# Fitting a nanobody to a bacterial DUF1841 protein

The nanobody covers a mostly helical surface of a bacterial DUF1841 family protein, where hydrophobic side chains lie beside polar residues and a loop. All structures and binding effects here are computed estimates that only experiments could confirm.

Target sequence: MHYDPFEVPDPKSWLALDEQERLDLTRDYHRRARIRVPNGAEELHALFHTVVETQIALGDATPAQRTAKRLMDEGLDRHEAIHAIGSVLAEHIHDLMTKPHPSGNRNPAYFAALENLTAESWRQSG

Starting nanobody: QVQLVESGGGLVQPGGSLRLSCVDSRSLLGYSVSNWYRQAPGKERELVAALFSPTNTYYADSVKGRFTISRDNAKNTVYLQMRDLKPEDTAVYYCNLDLLFTTEDDPWGQGTQVTVSS

Modelled complex:
């Protein structure tokens, strides 16, 4: 299987991979495309890609798939849409790791942030 | 449904070491933030350590430098290595996953008792 963020991976094939295989594919893409990331951040950047692509592959279980489609309808390419979703995910992961755990699942706040994400807000944040 | 089983607790003297294990029978570690919490008698449950990746970890100030969280995805296991244990570390330790793909309640283990007594 070959990973290209501009194309939708086959969900069944993607979900059949283990986490390390997904990480290897995304790192291989970034190397081929000559995308530079700070040393020590390459693994984390690739991991955010794999989580977002996995959420998309799970279909309606999360808002990620429809958010990616909406961002592309608003003018982002698919790779930009993955990065935009990834920026929201990165903030959510930081909150999960640093803030006291509330009663219950914390994903509704993350999912709400995805629903509010727009191509315009992404461009303005950069 | 996710089932988490903690082990490795026990009675230890101050300055001692223990390693806690948490086994995830459904192989969901790659979709989660892995956490260790503890709860001492009469206190609220507190976050002790969290891990998203080997280079993205968090520790409460009270344990920083003494505790290490790690994960072995091939064994579906999260570890908490505890060193230089103190009486104030006495608590029931729980593992927990923040799942990233659902709104269902995040899974918790049943807990393992750690007692540090001189």
């Amino acid at each position: 299987m070959h990973y290209d963020p501009f194309e939708v991976p086959d969900p069944k094939s993607w979900l059949a991979l283990d986490e390390q295989e997904r990480l290897d594919l995304t790192r291989d893409y970034h190397r081929r495309a000559r995308i530079r990331v700070p040393n020590g951040a390459e693994e984390l950047h690739a991991l955010f890609h794999t989580v977002v692509e996995t959420q998309i592959a799970l279909g309606d279980a999360t808002p990620a798939q429809r958010t990616a489609k909406r961002l592309m309808d608003e003018g982002l390419d698919r790779h930009e849409a993955i990065h935009a979703i990834g920026s929201v995910l990165a903030e959510h992961i930081h909150d999960l790791m640093t803030k006291p755990h509330p009663s219950g699942n914390r994903n509704p706040a993350y999912f709400a942030a995805l629903e509010n994400l727009t191509a315009e807000s992404w461009r303005q944040s950069g | 449904q996710v089932q988490l089983v903690e082990s490795g607790g026990g009675l230890v003297q101050p300055g001692g070491s223990l390693r806690l294990s948490c086994v995830d029978s459904r192989s969901l570690l790659g979709y989660s933030v892995s956490n260790w919490y503890r709860q001492a008698p009469g206190k609220e449950r507190e976050l002790v350590a969290a891990l998203f990746s080997p280079t993205n970890t968090y520790y409460a100030d009270s344990v920083k430098g003494r505790f290490t969280i790690s994960r072995d995805n091939a064994k579906n296991t999260v570890y908490l290595q505890m060193r230089d244990l103190k009486p104030e570390d006495t608590a029931v330790y729980y593992c927990n996953l923040d799942l990233l793909f659902t709104t269902e309640d995040d899974p918790w283990g049943q807990g393992t008792q750690v007692t540090v007594s001189s």

Numbering is sequential along each chain, not an antibody scheme. Each variant is compared with the parent sequence, the best design so far.

## 1. Positions 56, 58 and 103

Problem: What follows from phenylalanine in place of Asn56, asparagine in place of Tyr58 and serine in place of Thr103?

Solution: This variant ranks higher and becomes the parent sequence. In CDR2, Phe56 keeps asparagine's contacts with target Leu44 and Met97 and adds target Ile93, plausibly suiting this hydrophobic patch. Asn58 trades tyrosine's packing for a hydrogen bond to the target Met97 backbone, while Ser103 gives up packing against target Pro108 and Phe111. No mutation can be credited alone.

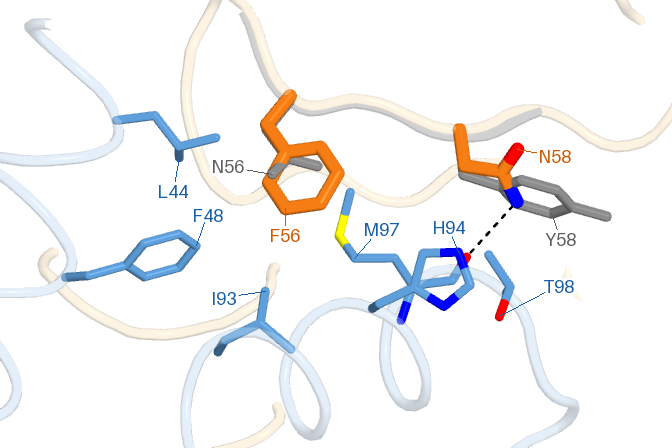
Phenylalanine in place of Asn56 and asparagine in place of Tyr58 near target Ile93 and Met97, with old side chains gray, new ones orange and target residues blue. Here and below, any dashes link polar atoms that lie close in one sampled model; the text follows the consensus of the predictions, so the two can differ.

## 2. Positions 31, 35 and 100

Problem: How do aspartate in place of Tyr31, glycine in place of Asn35 and phenylalanine in place of Leu100 fare?

Solution: The calculation strongly disfavors them. In CDR1, Tyr31 lies against target Glu19, Arg22 and Leu47, among others, whereas Asp31 brings a probably repulsive negative charge near that glutamate. Phe100 exchanges target Ile93 for Leu89 and His92, Gly35 loses a marginal contact, and the binder shifts.

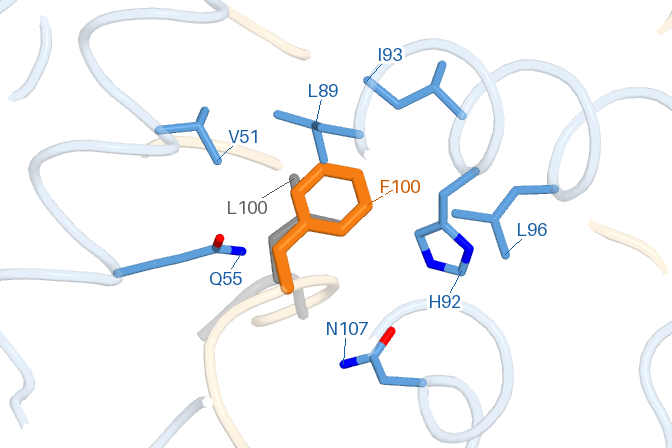
Phenylalanine in place of Leu100 near target Val51, Leu89 and His92.

## 3. Positions 52, 56 and 98

Problem: What about leucine in place of Phe52, tryptophan in place of Phe56 and glycine in place of Asp98?

Solution: The result is a poorer predicted binder. Phe52 spans target Leu44, Leu47, Phe48, Val51, Ile93 and Met97; of these, the smaller leucine keeps only Leu47. Trp56 adds target Leu47, but Gly98 loses a salt bridge to target Arg106 and a hydrogen bond to target His101. The binder also moves.

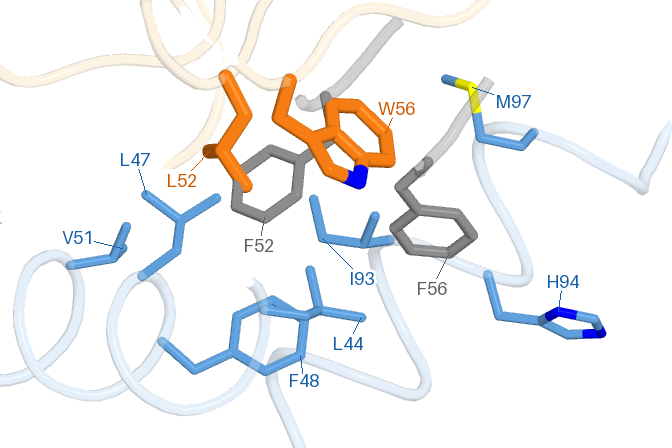
Leucine in place of Phe52 and tryptophan in place of Phe56 near target Leu44, Leu47 and Ile93.

## 4. Positions 51, 52 and 58

Problem: Where does a variant rank with phenylalanine in place of Leu51, valine in place of Phe52 and glutamine in place of Asn58?

Solution: It ranks lower. Val52 reaches only target Leu47 and Met97, probably underfilling the patch. Gln58 rests against target Met97 without asparagine's hydrogen bond, and Phe51 makes no lasting contact.

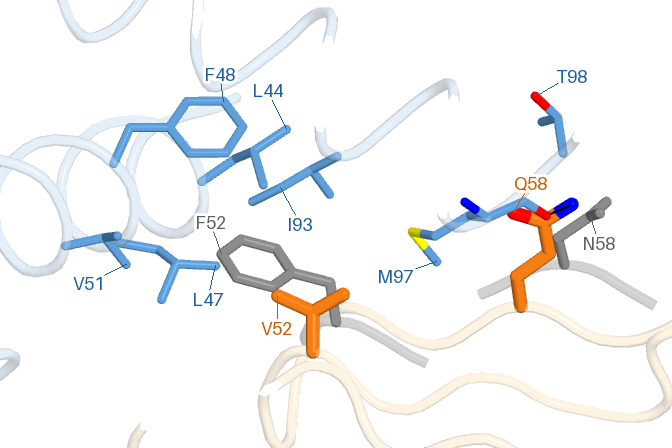
Valine in place of Phe52 and glutamine in place of Asn58 near target Leu47 and Met97.

## 5. Positions 101 and 106

Problem: What happens in CDR3 with leucine in place of Phe101 and asparagine in place of Asp106?

Solution: The variant is predicted to bind more tightly, and both mutations carry forward. Leu101 keeps target Thr54 and Leu58 but releases Val51 and Gln55, while Asn106 loses a hydrogen bond to target Asn105. These contacts do not explain the gain.

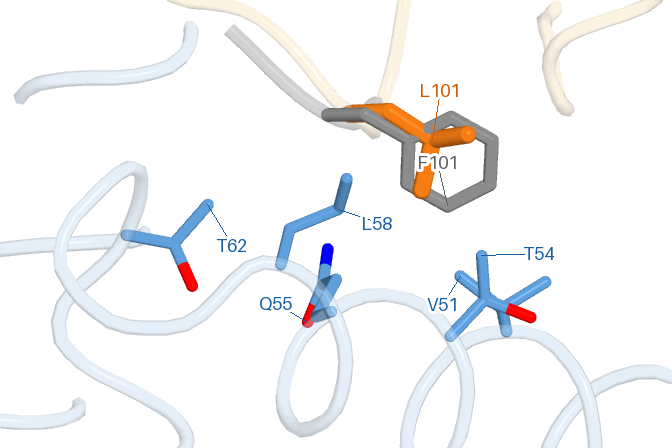
Leucine in place of Phe101 near target Thr54 and Leu58.

## 6. Positions 31, 52 and 100

Problem: How do valine in place of Tyr31, tyrosine in place of Phe52 and serine in place of Leu100 fare?

Solution: They give a far poorer predicted binder that cannot be placed reliably on the target. Phe52 and Leu100 both touch target Ile93 in the parent sequence, so hydroxyl groups may suit this nonpolar area badly, though the new contacts are unknown.

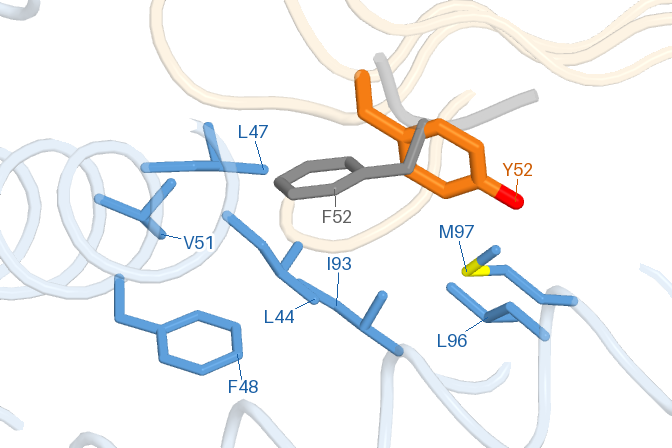
Tyrosine in place of Phe52, with target Leu44, Phe48 and Ile93.

## 7. Positions 53, 58 and 98

Problem: What follows from leucine in place of Ser53, arginine in place of Asn58 and glycine in place of Asp98?

Solution: A much weaker binder is expected. Leu53 gains packing against target Leu47, and Arg58 against target Thr98. However, Asn58's hydrogen bond to target Met97 and Asp98's salt bridge to target Arg106 disappear, which may outweigh those gains.

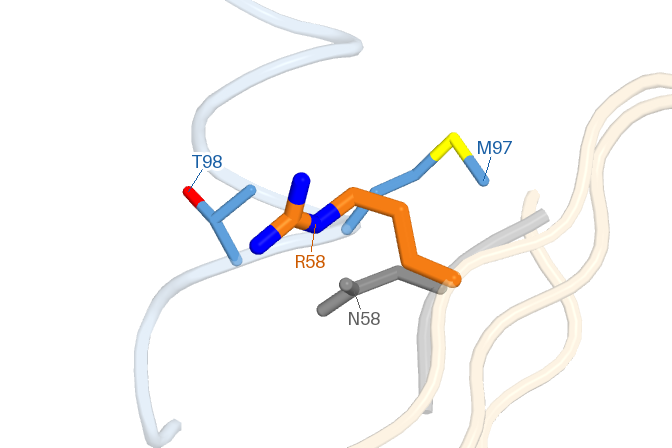
Arginine in place of Asn58 near target Met97 and Thr98.

## 8. Positions 31, 56 and 58

Problem: What about phenylalanine in place of Tyr31, leucine in place of Phe56 and arginine in place of Asn58?

Solution: This combination is disfavored by the calculation. Lacking a hydroxyl, Phe31 loses the hydrogen bond to target Arg22. Leu56 no longer reaches target Ile93, and Arg58 replaces the hydrogen bond to target Met97 with packing. Any of these could contribute.

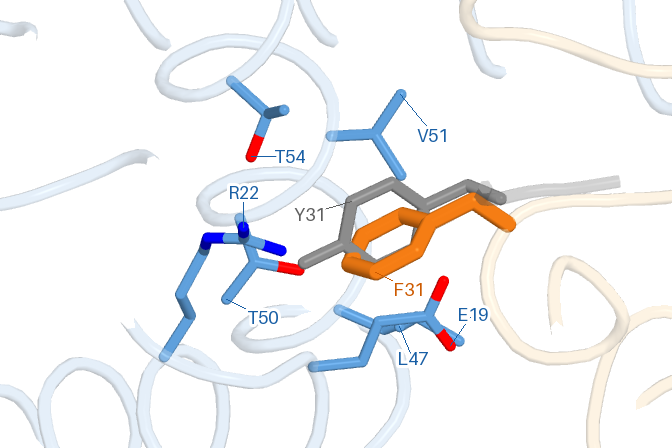
Phenylalanine in place of Tyr31 near target Glu19, Arg22 and Val51.

## 9. Positions 52, 99 and 103

Problem: Where does a variant rank with threonine in place of Phe52, valine in place of Leu99 and isoleucine in place of Ser103?

Solution: It ranks far lower. Small, polar Thr52 retains only target Met97 from the ring's broad footprint, a likely cost. Val99 and Ile103 preserve backbone hydrogen bonds to target Asn107 and Asn105, respectively, and Ile103 adds target Phe111.

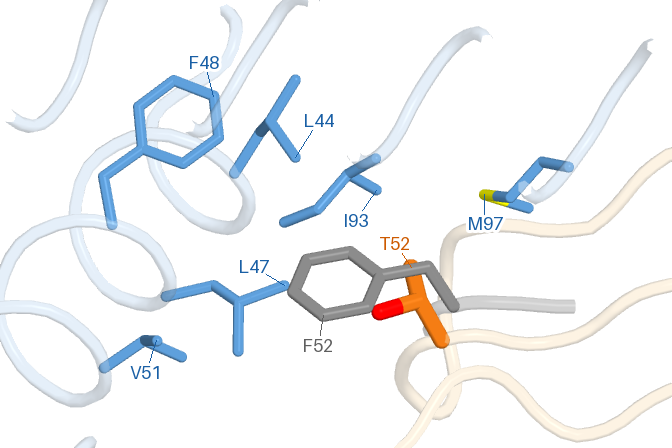
Threonine in place of Phe52 near target Phe48, Ile93 and Met97.

## 10. Positions 31, 96 and 105

Problem: What happens with aspartate in place of Tyr31, alanine in place of Asn96 and tyrosine in place of Asp105?

Solution: The variant is predicted to bind much more weakly, and its placement is uncertain. Asp31 may again repel target Glu19, and alanine cannot supply Asn96's hydrogen bond to target His101. The original Asp105 only grazes the target.

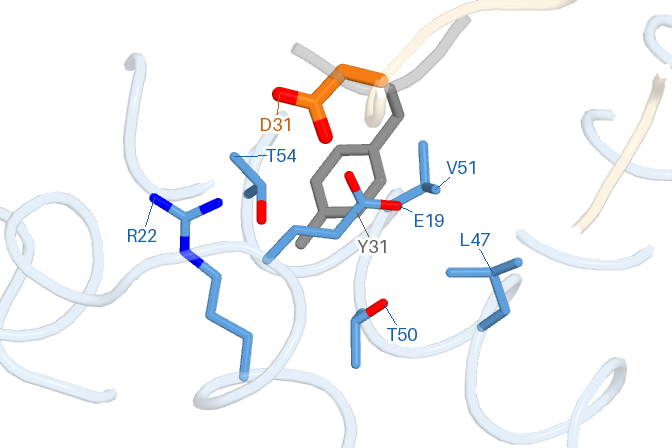
Aspartate in place of Tyr31, overlaid on the parent sequence's pose near target Glu19 and Arg22.

## 11. Positions 33, 57 and 100

Problem: How do leucine in place of Val33, valine in place of Thr57 and aspartate in place of Leu100 fare?

Solution: They are strongly disfavored by the calculation. Leu33 and Val57 keep their predecessors' contacts, but Asp100 loses packing against target Val51 and Ile93 and the backbone hydrogen bond to target Gln55. Charge probably suits this hydrophobic site poorly. The binder shifts, and Tyr31 loses packing too.

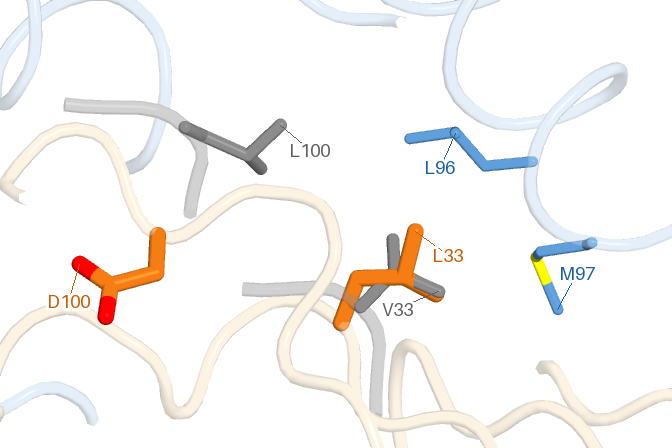
Aspartate in place of Leu100 and leucine in place of Val33, with target Leu96 and Met97 and the old binder overlaid on the new pose.

## 12. Positions 52 and 103

Problem: What follows from glutamate in place of Phe52 and phenylalanine in place of Ser103?

Solution: This is expected to be a far weaker binder. Glu52 loses target Leu44, Phe48 and Ile93 and brings charge to a nonpolar patch. Phe103 gains target Ala61 and Phe111, apparently without compensating.

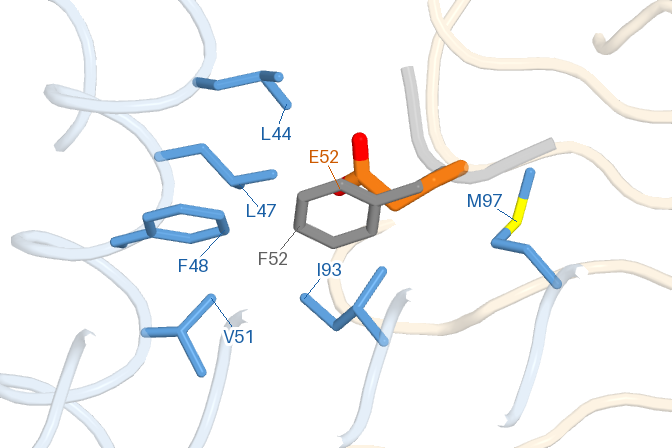
Glutamate in place of Phe52 near target Leu47, Phe48 and Met97.

## 13. Positions 29, 52 and 98

Problem: What about valine in place of Leu29, arginine in place of Phe52 and asparagine in place of Asp98?

Solution: The variant ranks lower. Arg52 forms a salt bridge with target Glu19 but keeps only target Leu47 from the hydrophobic patch. Neutral Asn98 loses the salt bridge to target Arg106, and Val29 loses a faint contact.

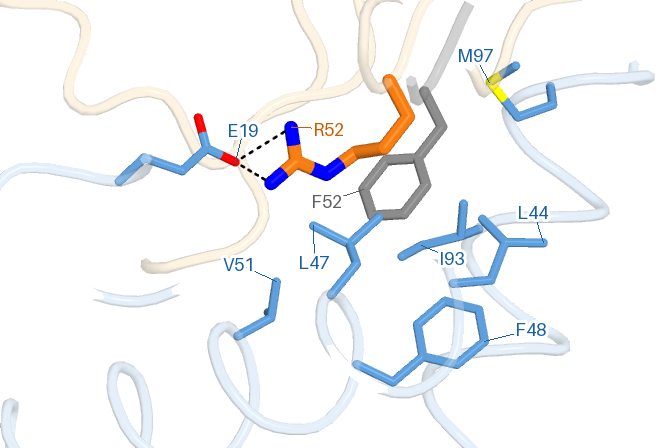
Arginine in place of Phe52 near target Glu19 and Leu47.

## 14. Positions 30, 31 and 99

Problem: How do isoleucine in place of Gly30, serine in place of Tyr31 and asparagine in place of Leu99 fare?

Solution: They give a better predicted binder, which becomes the parent sequence. Unlike glycine, Ile30 lies against target Glu19 and Gln20. Its backbone, along with Ser31's backbone and hydroxyl, hydrogen-bonds to that glutamate, perhaps repaying the loss of tyrosine's packing and its bond to target Arg22. Asn99 keeps the backbone bond to target Asn107.

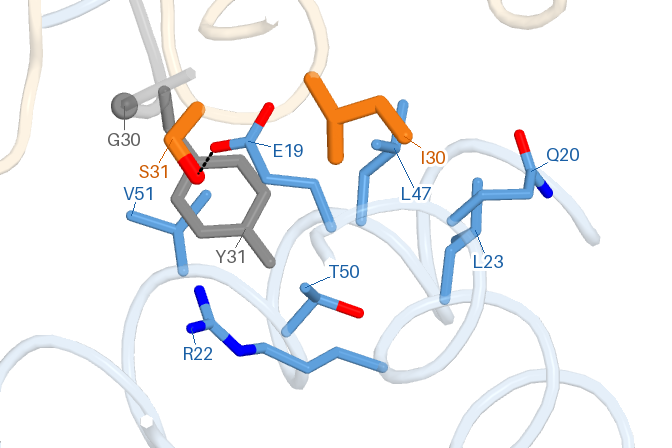
Serine in place of Tyr31 and isoleucine in place of Gly30 near target Glu19, Gln20 and Arg22.

## 15. Positions 55, 56 and 100

Problem: What happens with serine in place of Thr55, serine in place of Phe56 and phenylalanine in place of Leu100?

Solution: Weaker binding is predicted, so the parent sequence stays. Ser55 loses a hydrogen bond to the target Gly40 backbone, and Ser56 merely brushes target Leu44 and Met97, where the ring packs broadly. Phe100 adds target His92 and Leu96 without rescuing the variant.

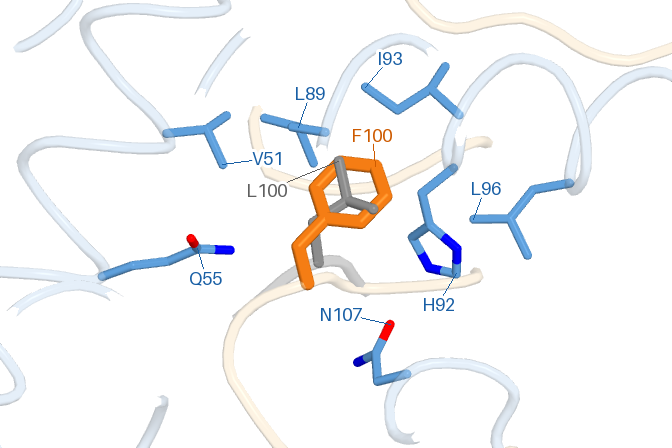
Phenylalanine in place of Leu100 near target His92, Ile93 and Leu96.

## What this target wants

Variant 14, which also carries the mutations of variants 1 and 5, is the best overall and ranks far higher than the start.

Final nanobody: QVQLVESGGGLVQPGGSLRLSCVDSRSLLISSVSNWYRQAPGKERELVAALFSPTFTNYADSVKGRFTISRDNAKNTVYLQMRDLKPEDTAVYYCNLDNLLTSEDNPWGQGTQVTVSS

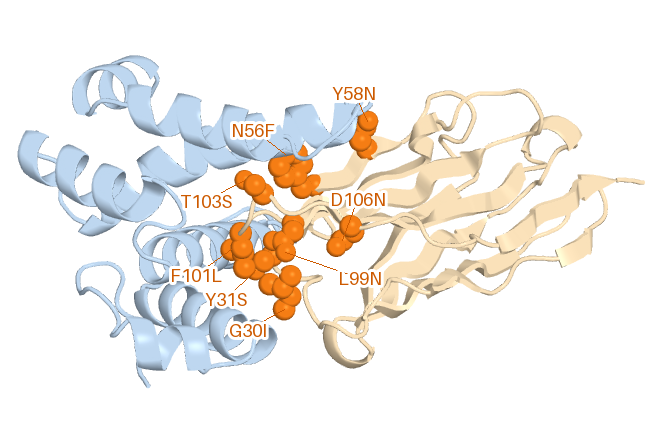
The final complex, with the target pale blue, the binder pale orange and side chains that differ from the start as orange spheres.

Because mutations come in groups, preferences at single positions are inferences. The predictions favor a hydrophobic center: Phe52 and Phe56 over target Leu44, Phe48 and Ile93, Val33 against target Leu96 and Met97, Leu100 against target Val51 and Ile93, and Leu101 beside target Leu58.

Around it, they favor Ile30 and a small hydrogen-bond donor, Ser31, at target Glu19, and Asn58 at the target Met97 backbone. Asp98 appears worth keeping, although its salt bridge is not seen in the final model. CDR3 holds target Gln55, Asn105 and Asn107 through its backbone.

The predictions disfavor variants that replace Phe52 or Leu100, shrink Phe56, lengthen Asn58 or put a negative charge at position 31, even when they gain contacts elsewhere.